# Designing a nanobody against the KH domain of ribosomal protein uS3

The target is the KH type-2 domain of small ribosomal subunit protein uS3 from Carboxydothermus hydrogenoformans.

Target sequence: IRKYIKTKFYQAGISRIVIERASNRVKVTIHTARPGMVIGKGGTEIEVLRKELEKMTGKQININIAEIK

Starting nanobody: QLQLVESGGGLVQAGGSMRLSCAASRNMDNDFMGWHRQAPGKQRELVAKILKLITLQADSVKGRFTISRDNTKNTVYLQMNSLKVEDTAVYYCAADEPKRDRTYWGQGTQVTVSS

This is the structural model for those sequences.
Amino acid sequence: IRKYIKTKFYQAGISRIVIERASNRVKVTIHTARPGMVIGKGGTEIEVLRKELEKMTGKQININIAEIK
Amino acid sequence: QLQLVESGGGLVQAGGSMRLSCAASRNMDNDFMGWHRQAPGKQRELVAKILKLITLQADSVKGRFTISRDNTKNTVYLQMNSLKVEDTAVYYCAADEPKRDRTYWGQGTQVTVSS
């Protein structure tokens, strides 16, 4: 999961990825200097990521974007 | 065509909590809704916004503010905890509609944090 996100959003300046797991849910917090590059117009890029992670894990994925600096 | 009605602002002591609400006049389930704030003499800044299971928040409010929404009421909430004097500002509800290249704003609600 962490490597996939880092590779996909290399240009967004990701500083930290926090993954918190519960029984049927995964919360992914992405710390980035360029949140717009991660989110995409209208949320399109980040929604693609969320769905791919659901496919990979079989669990519900919540994504939080934390802007740095 | 879109109206945003804010409520919940006021005066609070530092360390206290406050909850802001913003009701939209129509369904915005597929668009970002959230909050910006503007302190005197400063530029308006993003506080937090939400779209479905995706949230974005400013670093300055990390761990203290929580954004949520109730789609059955077309309402977004900002729960503000551990408030600081620096959080004093006019808080504006905003809704982004990228299909129409528009951002809608509420009239703003004053939040004042006293020491």
């Amino acid at each position: 999961i962490r490597k996939y996100i880092k590779t996909k959003f290399y240009q967004a300046g990701i500083s930290r990825i926090v993954i918190e797991r519960a029984s049927n849910r995964v919360k992914v917090t992405i710390h980035t200097a360029r949140p717009g590059m991660v989110i995409g117009k209208g949320g399109t890029e980040i929604e693609v990521l969320r769905k791919e992670l659901e496919k990979m894990t079989g669990k519900q994925i919540n994504i939080n974007i934390a802007e740095i600096k | 065509q879109l109206q945003l009605v804010e409520s919940g602002g006021g005066l609070v002591q530092a360390g206290g909590s406050m909850r802001l609400s913003c009701a939209a006049s129509r369904n915005m389930d597929n668009d970002f809704m959230g909050w910006h704030r503007q302190a005197p003499g400063k530029q308006r800044e993003l506080v937090a916004k939400i779209l479905k299971l995706i949230t974005l928040q400013a670093d300055s409010v990390k761990g203290r503010f929580t954004i949520s929404r109730d789609n059955t009421k077309n309402t977004v909430y900002l729960q503000m905890n551990s408030l600081k004097v620096e959080d004093t500002a006019v808080y504006y509800c905003a809704a982004d509609e990228p299909k129409r290249d528009r951002t809608y704003w509420g009239q703003g609600t004053q939040v004042t944090v006293s020491s």

Every structure and outcome described here is computed rather than measured.

## Leu56 to Asn

The binder's Leu56 (numbering sequentially along each chain) sits in CDR2, against the target's Pro35, Ile39 and Ile65. What happens if it becomes Asn?

The design slightly underperforms the start in silico, so Leu stays. Asn hydrogen-bonds to the backbone of Ile65 but gives up the nonpolar contacts, and the binder's Gln57 loses its backbone bond to Ile65. The new bond probably does not repay those losses.

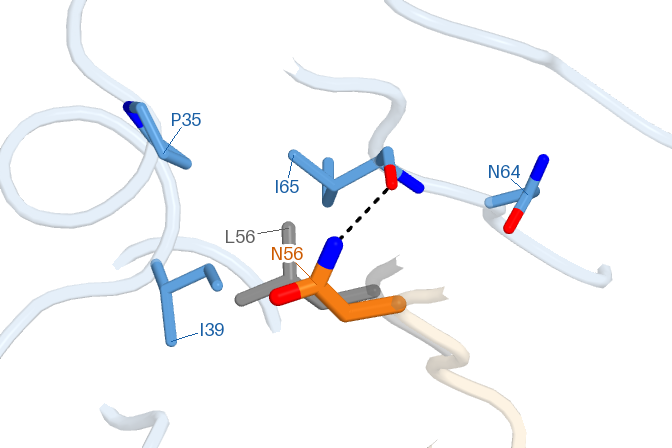
Leu56 to Asn, with the old side chain in gray, the new one in orange, and target residues Pro35, Ile39, Asn64 and Ile65 in blue. Each close-up shows one of several predicted models, with close polar atoms joined by dashes; the text counts only contacts that most of the models share.

## Phe32 to Gln

In CDR1, Phe32 rests on the target's Ile39. How does Gln fare in its place?

This change is predicted to be damaging and is dropped. The model cannot place the new residue reliably, but a flexible amide is plausibly a poor partner for a hydrocarbon side chain like Ile39.

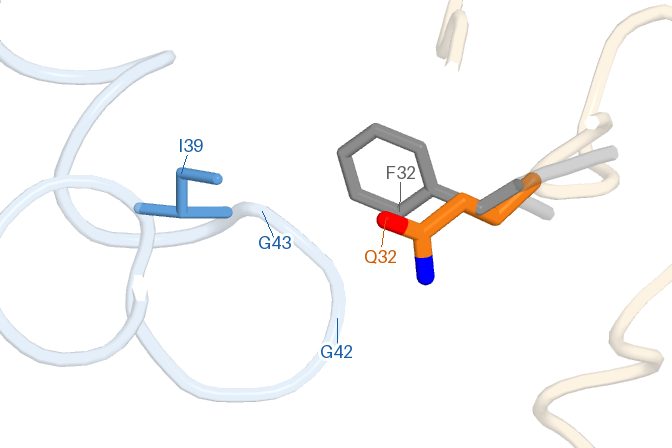
Phe32 to Gln, with target residues Ile39, Gly42 and Gly43.

## Leu51 to Lys

Leu51, in CDR2, only grazes Gly42 and Gly43 in a target loop. What does Lys do here?

The modelled interface improves slightly, and Lys51 joins the best design so far. It donates a hydrogen bond to the backbone of Gly42. Glycines leave their backbone accessible, which may suit a long, polar-tipped side chain.

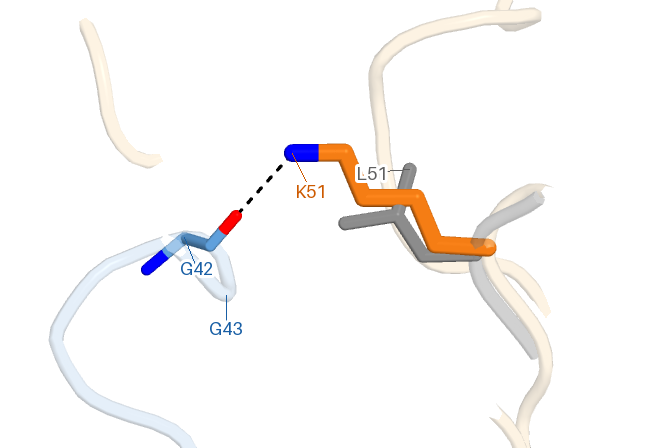
Leu51 to Lys, with target residues Gly42 and Gly43.

## Leu56 to Asn, alongside Lys51

With Lys51 in place, the binder's Leu56 still touches the target's Pro35, Ile39 and Ile65. How does Asn behave in this setting?

The modelled interface deteriorates, plainly this time, and Leu is kept. Asn bonds to the Ile65 backbone and stays against Ile39 and Ile65, but leaves Pro35. Contacts gained elsewhere, including framework Asp59 with the target's Glu67 and Ile68, apparently cannot offset a polar group on a nonpolar patch.

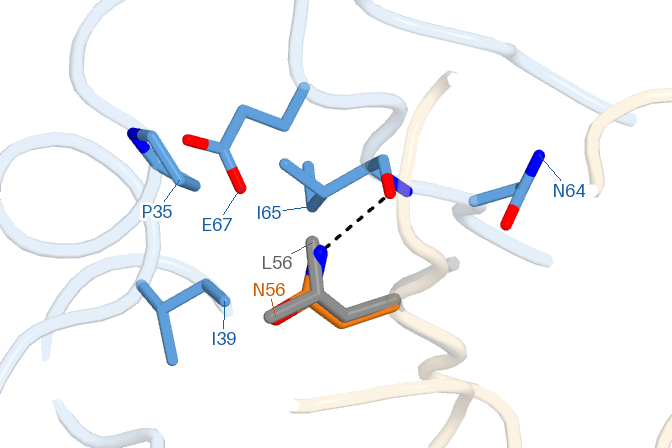
Leu56 to Asn, with target residues Pro35, Ile39, Asn64, Ile65 and Glu67.

## Thr55 to His

Thr55 in CDR2 pairs backbone to backbone with Ile63 and Ile65 of a target strand, and hydrogen-bonds to Asn64. What follows if it becomes His?

The variant underperforms by a wide margin in silico and is discarded. No dependable arrangement emerges, so contacts cannot explain the result. One possibility is that Thr, which branches at its beta carbon and favors extended backbones, supports the strand pairing better.

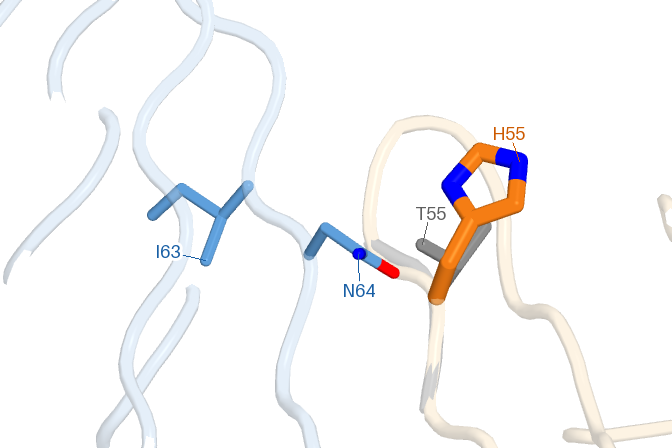
Thr55 to His, with target residues Ile63 and Asn64.

## Leu53 to Gly

Nearby in CDR2, Leu53 lies against the target's Arg50, Gln60 and Asn62, and shares a backbone hydrogen bond with Ile63. What is the effect of Gly?

It is predicted to be severely damaging, so Leu53 remains. The resulting geometry is uncertain. Gly removes the side chain and frees the backbone, which could cost both the packing and the shape needed for pairing.

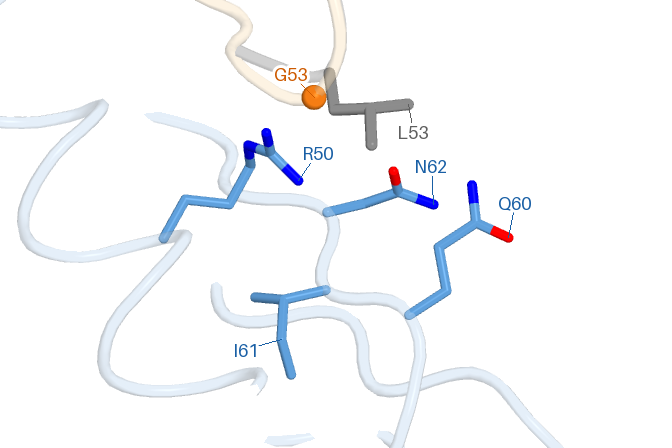
Leu53 to Gly, with target residues Arg50, Gln60, Ile61 and Asn62.

## Thr55 to Trp

This step returns to the binder's Thr55 and its bonds to the target's Ile63, Asn64 and Ile65. How does Trp compare?

The modelled interface deteriorates slightly, and Thr stays. Trp preserves this position's backbone pairing and spreads over the target's Lys27, Asn62, Ile63 and Asn64. Elsewhere, binder Asp101 gains a salt bridge to target Lys41, while binder Ile54 loses touch with Arg50 and Ile63, and binder Gln57 loses its backbone bond to Ile65. The ring seems to fit at some cost to its neighbors.

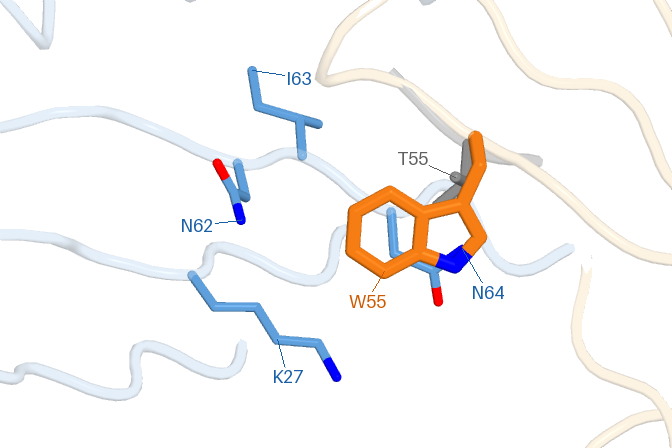
Thr55 to Trp, with target residues Lys27, Asn62, Ile63 and Asn64.

## Thr55 to Tyr

And if the same Thr55, paired with the target strand, becomes Tyr?

The design underperforms heavily in silico and is set aside, with no trustworthy placement for Tyr. Size alone cannot be the reason, since the larger Trp costs much less, and the contacts leave that difference unresolved.

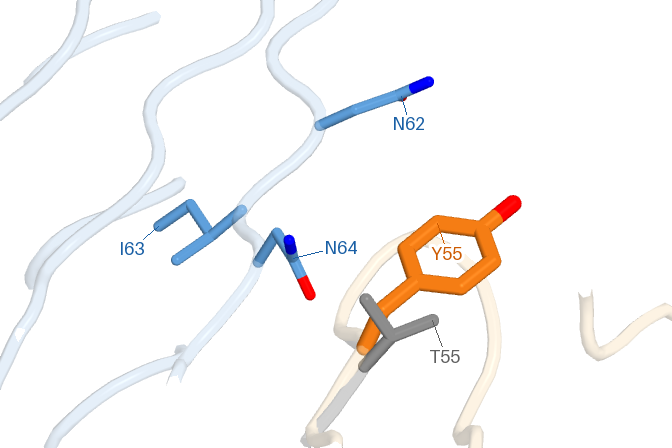
Thr55 to Tyr, with target residues Asn62, Ile63 and Asn64.

## Thr55 to Val

Val resembles Thr with a methyl in place of the hydroxyl. What does it do at binder position 55, where Thr hydrogen-bonds to the target's Asn64?

The change is predicted to be tolerated, with no real gain, so Thr is retained. Val keeps the backbone bonds to Ile63 and Ile65 and simply leans on Asn64. This suggests that the compact, branched shape matters more than the hydroxyl.

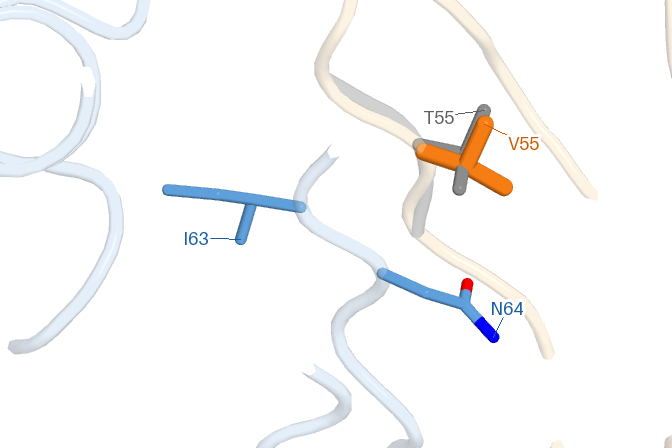
Thr55 to Val, with target residues Ile63 and Asn64.

## Pro98 to Thr

Over in CDR3, Pro98 meets the target loop at Lys41 and Gly42. What comes of putting Thr there?

The modelled interface holds about level, and the best design so far keeps Pro. Thr only brushes Gly42, while binder residues Thr55 and Asp59 pick up contacts with the target's Asn64 and Ile68, respectively. Either the proline contributes little or these gains balance its loss.

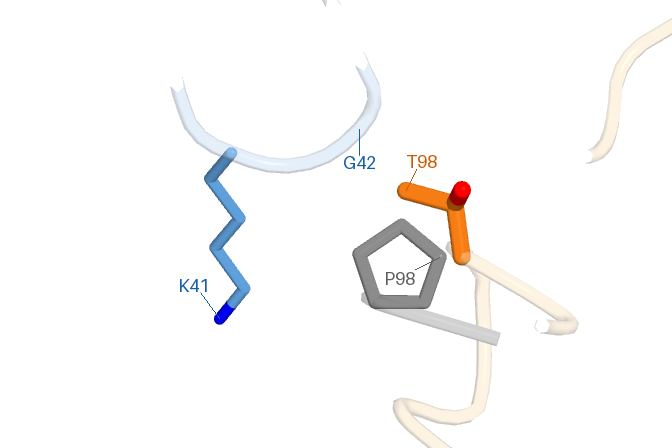
Pro98 to Thr, with target residues Lys41 and Gly42.

## Leu56 to Phe

Back in CDR2, Leu56 covers the target's Pro35, Ile39 and Ile65. How does that patch respond to Phe?

This change is predicted to be advantageous, and Phe56 is carried forward. The ring keeps those partners and also reaches the target's Glu67, so it probably fills the space between helix and strand more fully. Framework Lys62 also no longer sits near the like-charged target Arg16, though the same relief accompanies Val55 without a net benefit.

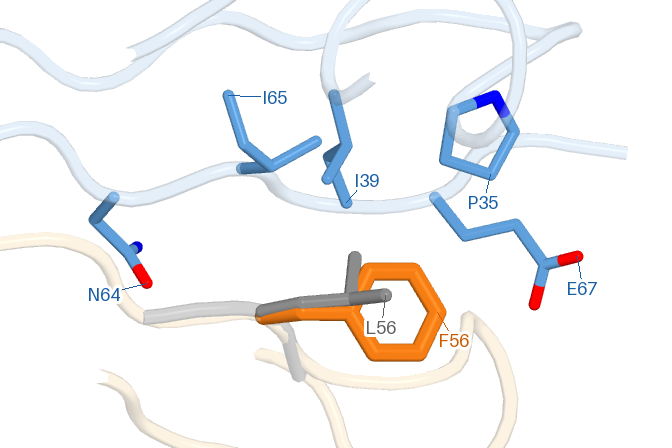
Leu56 to Phe, with target residues Pro35, Ile39, Asn64, Ile65 and Glu67.

## Phe56 to His

The binder's Phe56 now spans the target's Pro35, Ile39, Ile65 and Glu67. What if His takes over?

His underperforms Phe in silico and is not adopted. It still touches Pro35, Ile39 and Ile65 and bonds to the Ile65 backbone, but Glu67 loses both this ring's contact and a backbone bond with binder Gln57. As with Asn, a hydrogen bond appears to be worth less here than nonpolar surface.

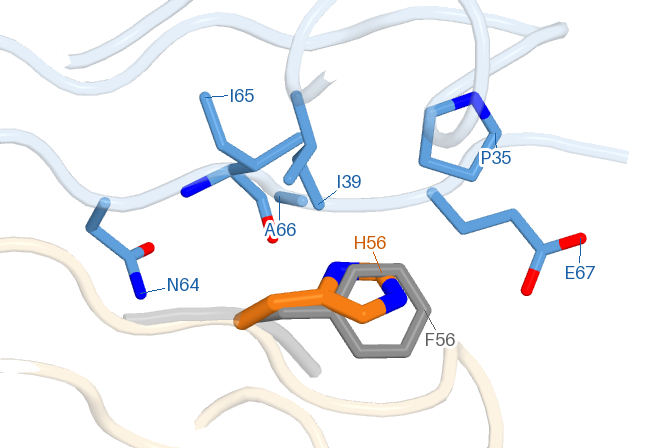
Phe56 to His, with target residues Pro35, Ile39, Asn64, Ile65, Ala66 and Glu67.

## Gln57 to Tyr

Next along CDR2, Gln57 hydrogen-bonds to the target's Asn64 and pairs with the backbone of Ile65 and Glu67. What does Tyr make of this position?

The modelled interface improves, and Tyr57 enters the best design so far. The backbone pairing persists, while the hydrogen bond to Asn64 gives way to packing against it. A broad, rigid ring may gain more by covering that surface than a flexible amide gains from a bond that competes with water.

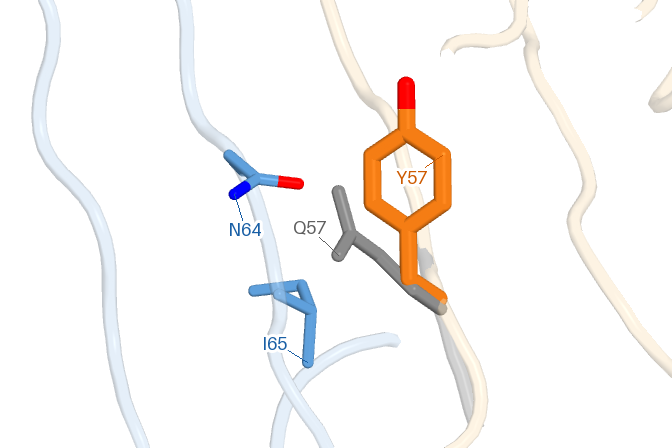
Gln57 to Tyr, with target residues Asn64 and Ile65.

## Phe32 to Leu

At this step, Phe32 in CDR1 lies across the target's Ile39, Gly42 and Gly43. How does Leu perform there?

It is predicted to be damaging, so Phe stays. Leu reaches Ile39 and Gly42 but misses Gly43. Although binder Lys51 gains a salt bridge to target Glu47, the binder's Leu53, Ile54 and Tyr57 all lose some packing. Together with the Gln result, this suggests that the glycine loop favors a broad, flat ring.

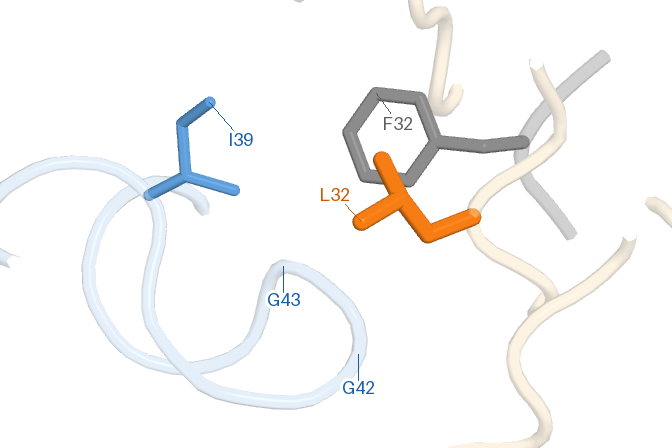
Phe32 to Leu, with target residues Ile39, Gly42 and Gly43.

## What this target wants from a binder

The best design overall combines Leu51 to Lys, Leu56 to Phe and Gln57 to Tyr. It far outperforms the start in silico, and its interface is predicted with moderate confidence.

Final nanobody: QLQLVESGGGLVQAGGSMRLSCAASRNMDNDFMGWHRQAPGKQRELVAKIKKLITFYADSVKGRFTISRDNTKNTVYLQMNSLKVEDTAVYYCAADEPKRDRTYWGQGTQVTVSS

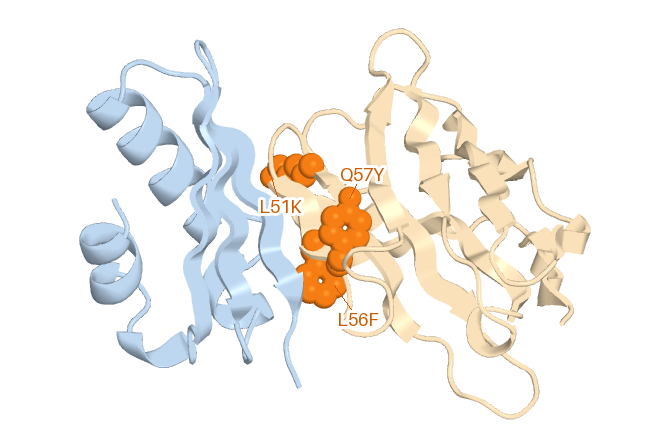
The whole final complex, with the target in pale blue, the binder in pale orange, and side chains that differ from the start as orange spheres.

The predictions favor a CDR2 that runs alongside the target's strand, with binder positions 53, 55 and 57 making backbone bonds to Ile63, Ile65 and Glu67. Along that stretch, they favor Leu over Gly at 53, a compact beta-branched Thr or Val at 55, a large nonpolar Phe at 56, and Tyr at 57 to cover the target's Asn64. The binder's Ile54 adds contact with the target's Ile46, Arg50 and Ile63, though no alternative is tested there. At the target's glycine loop, they favor a flat Phe at binder position 32 and, slightly, a hydrogen-bonding Lys at 51, while 98 accepts either Pro or Thr.

The same predictions argue against Asn or His at 56, Gln or Leu at 32, Gly at 53, and aromatic rings at 55, especially His and Tyr.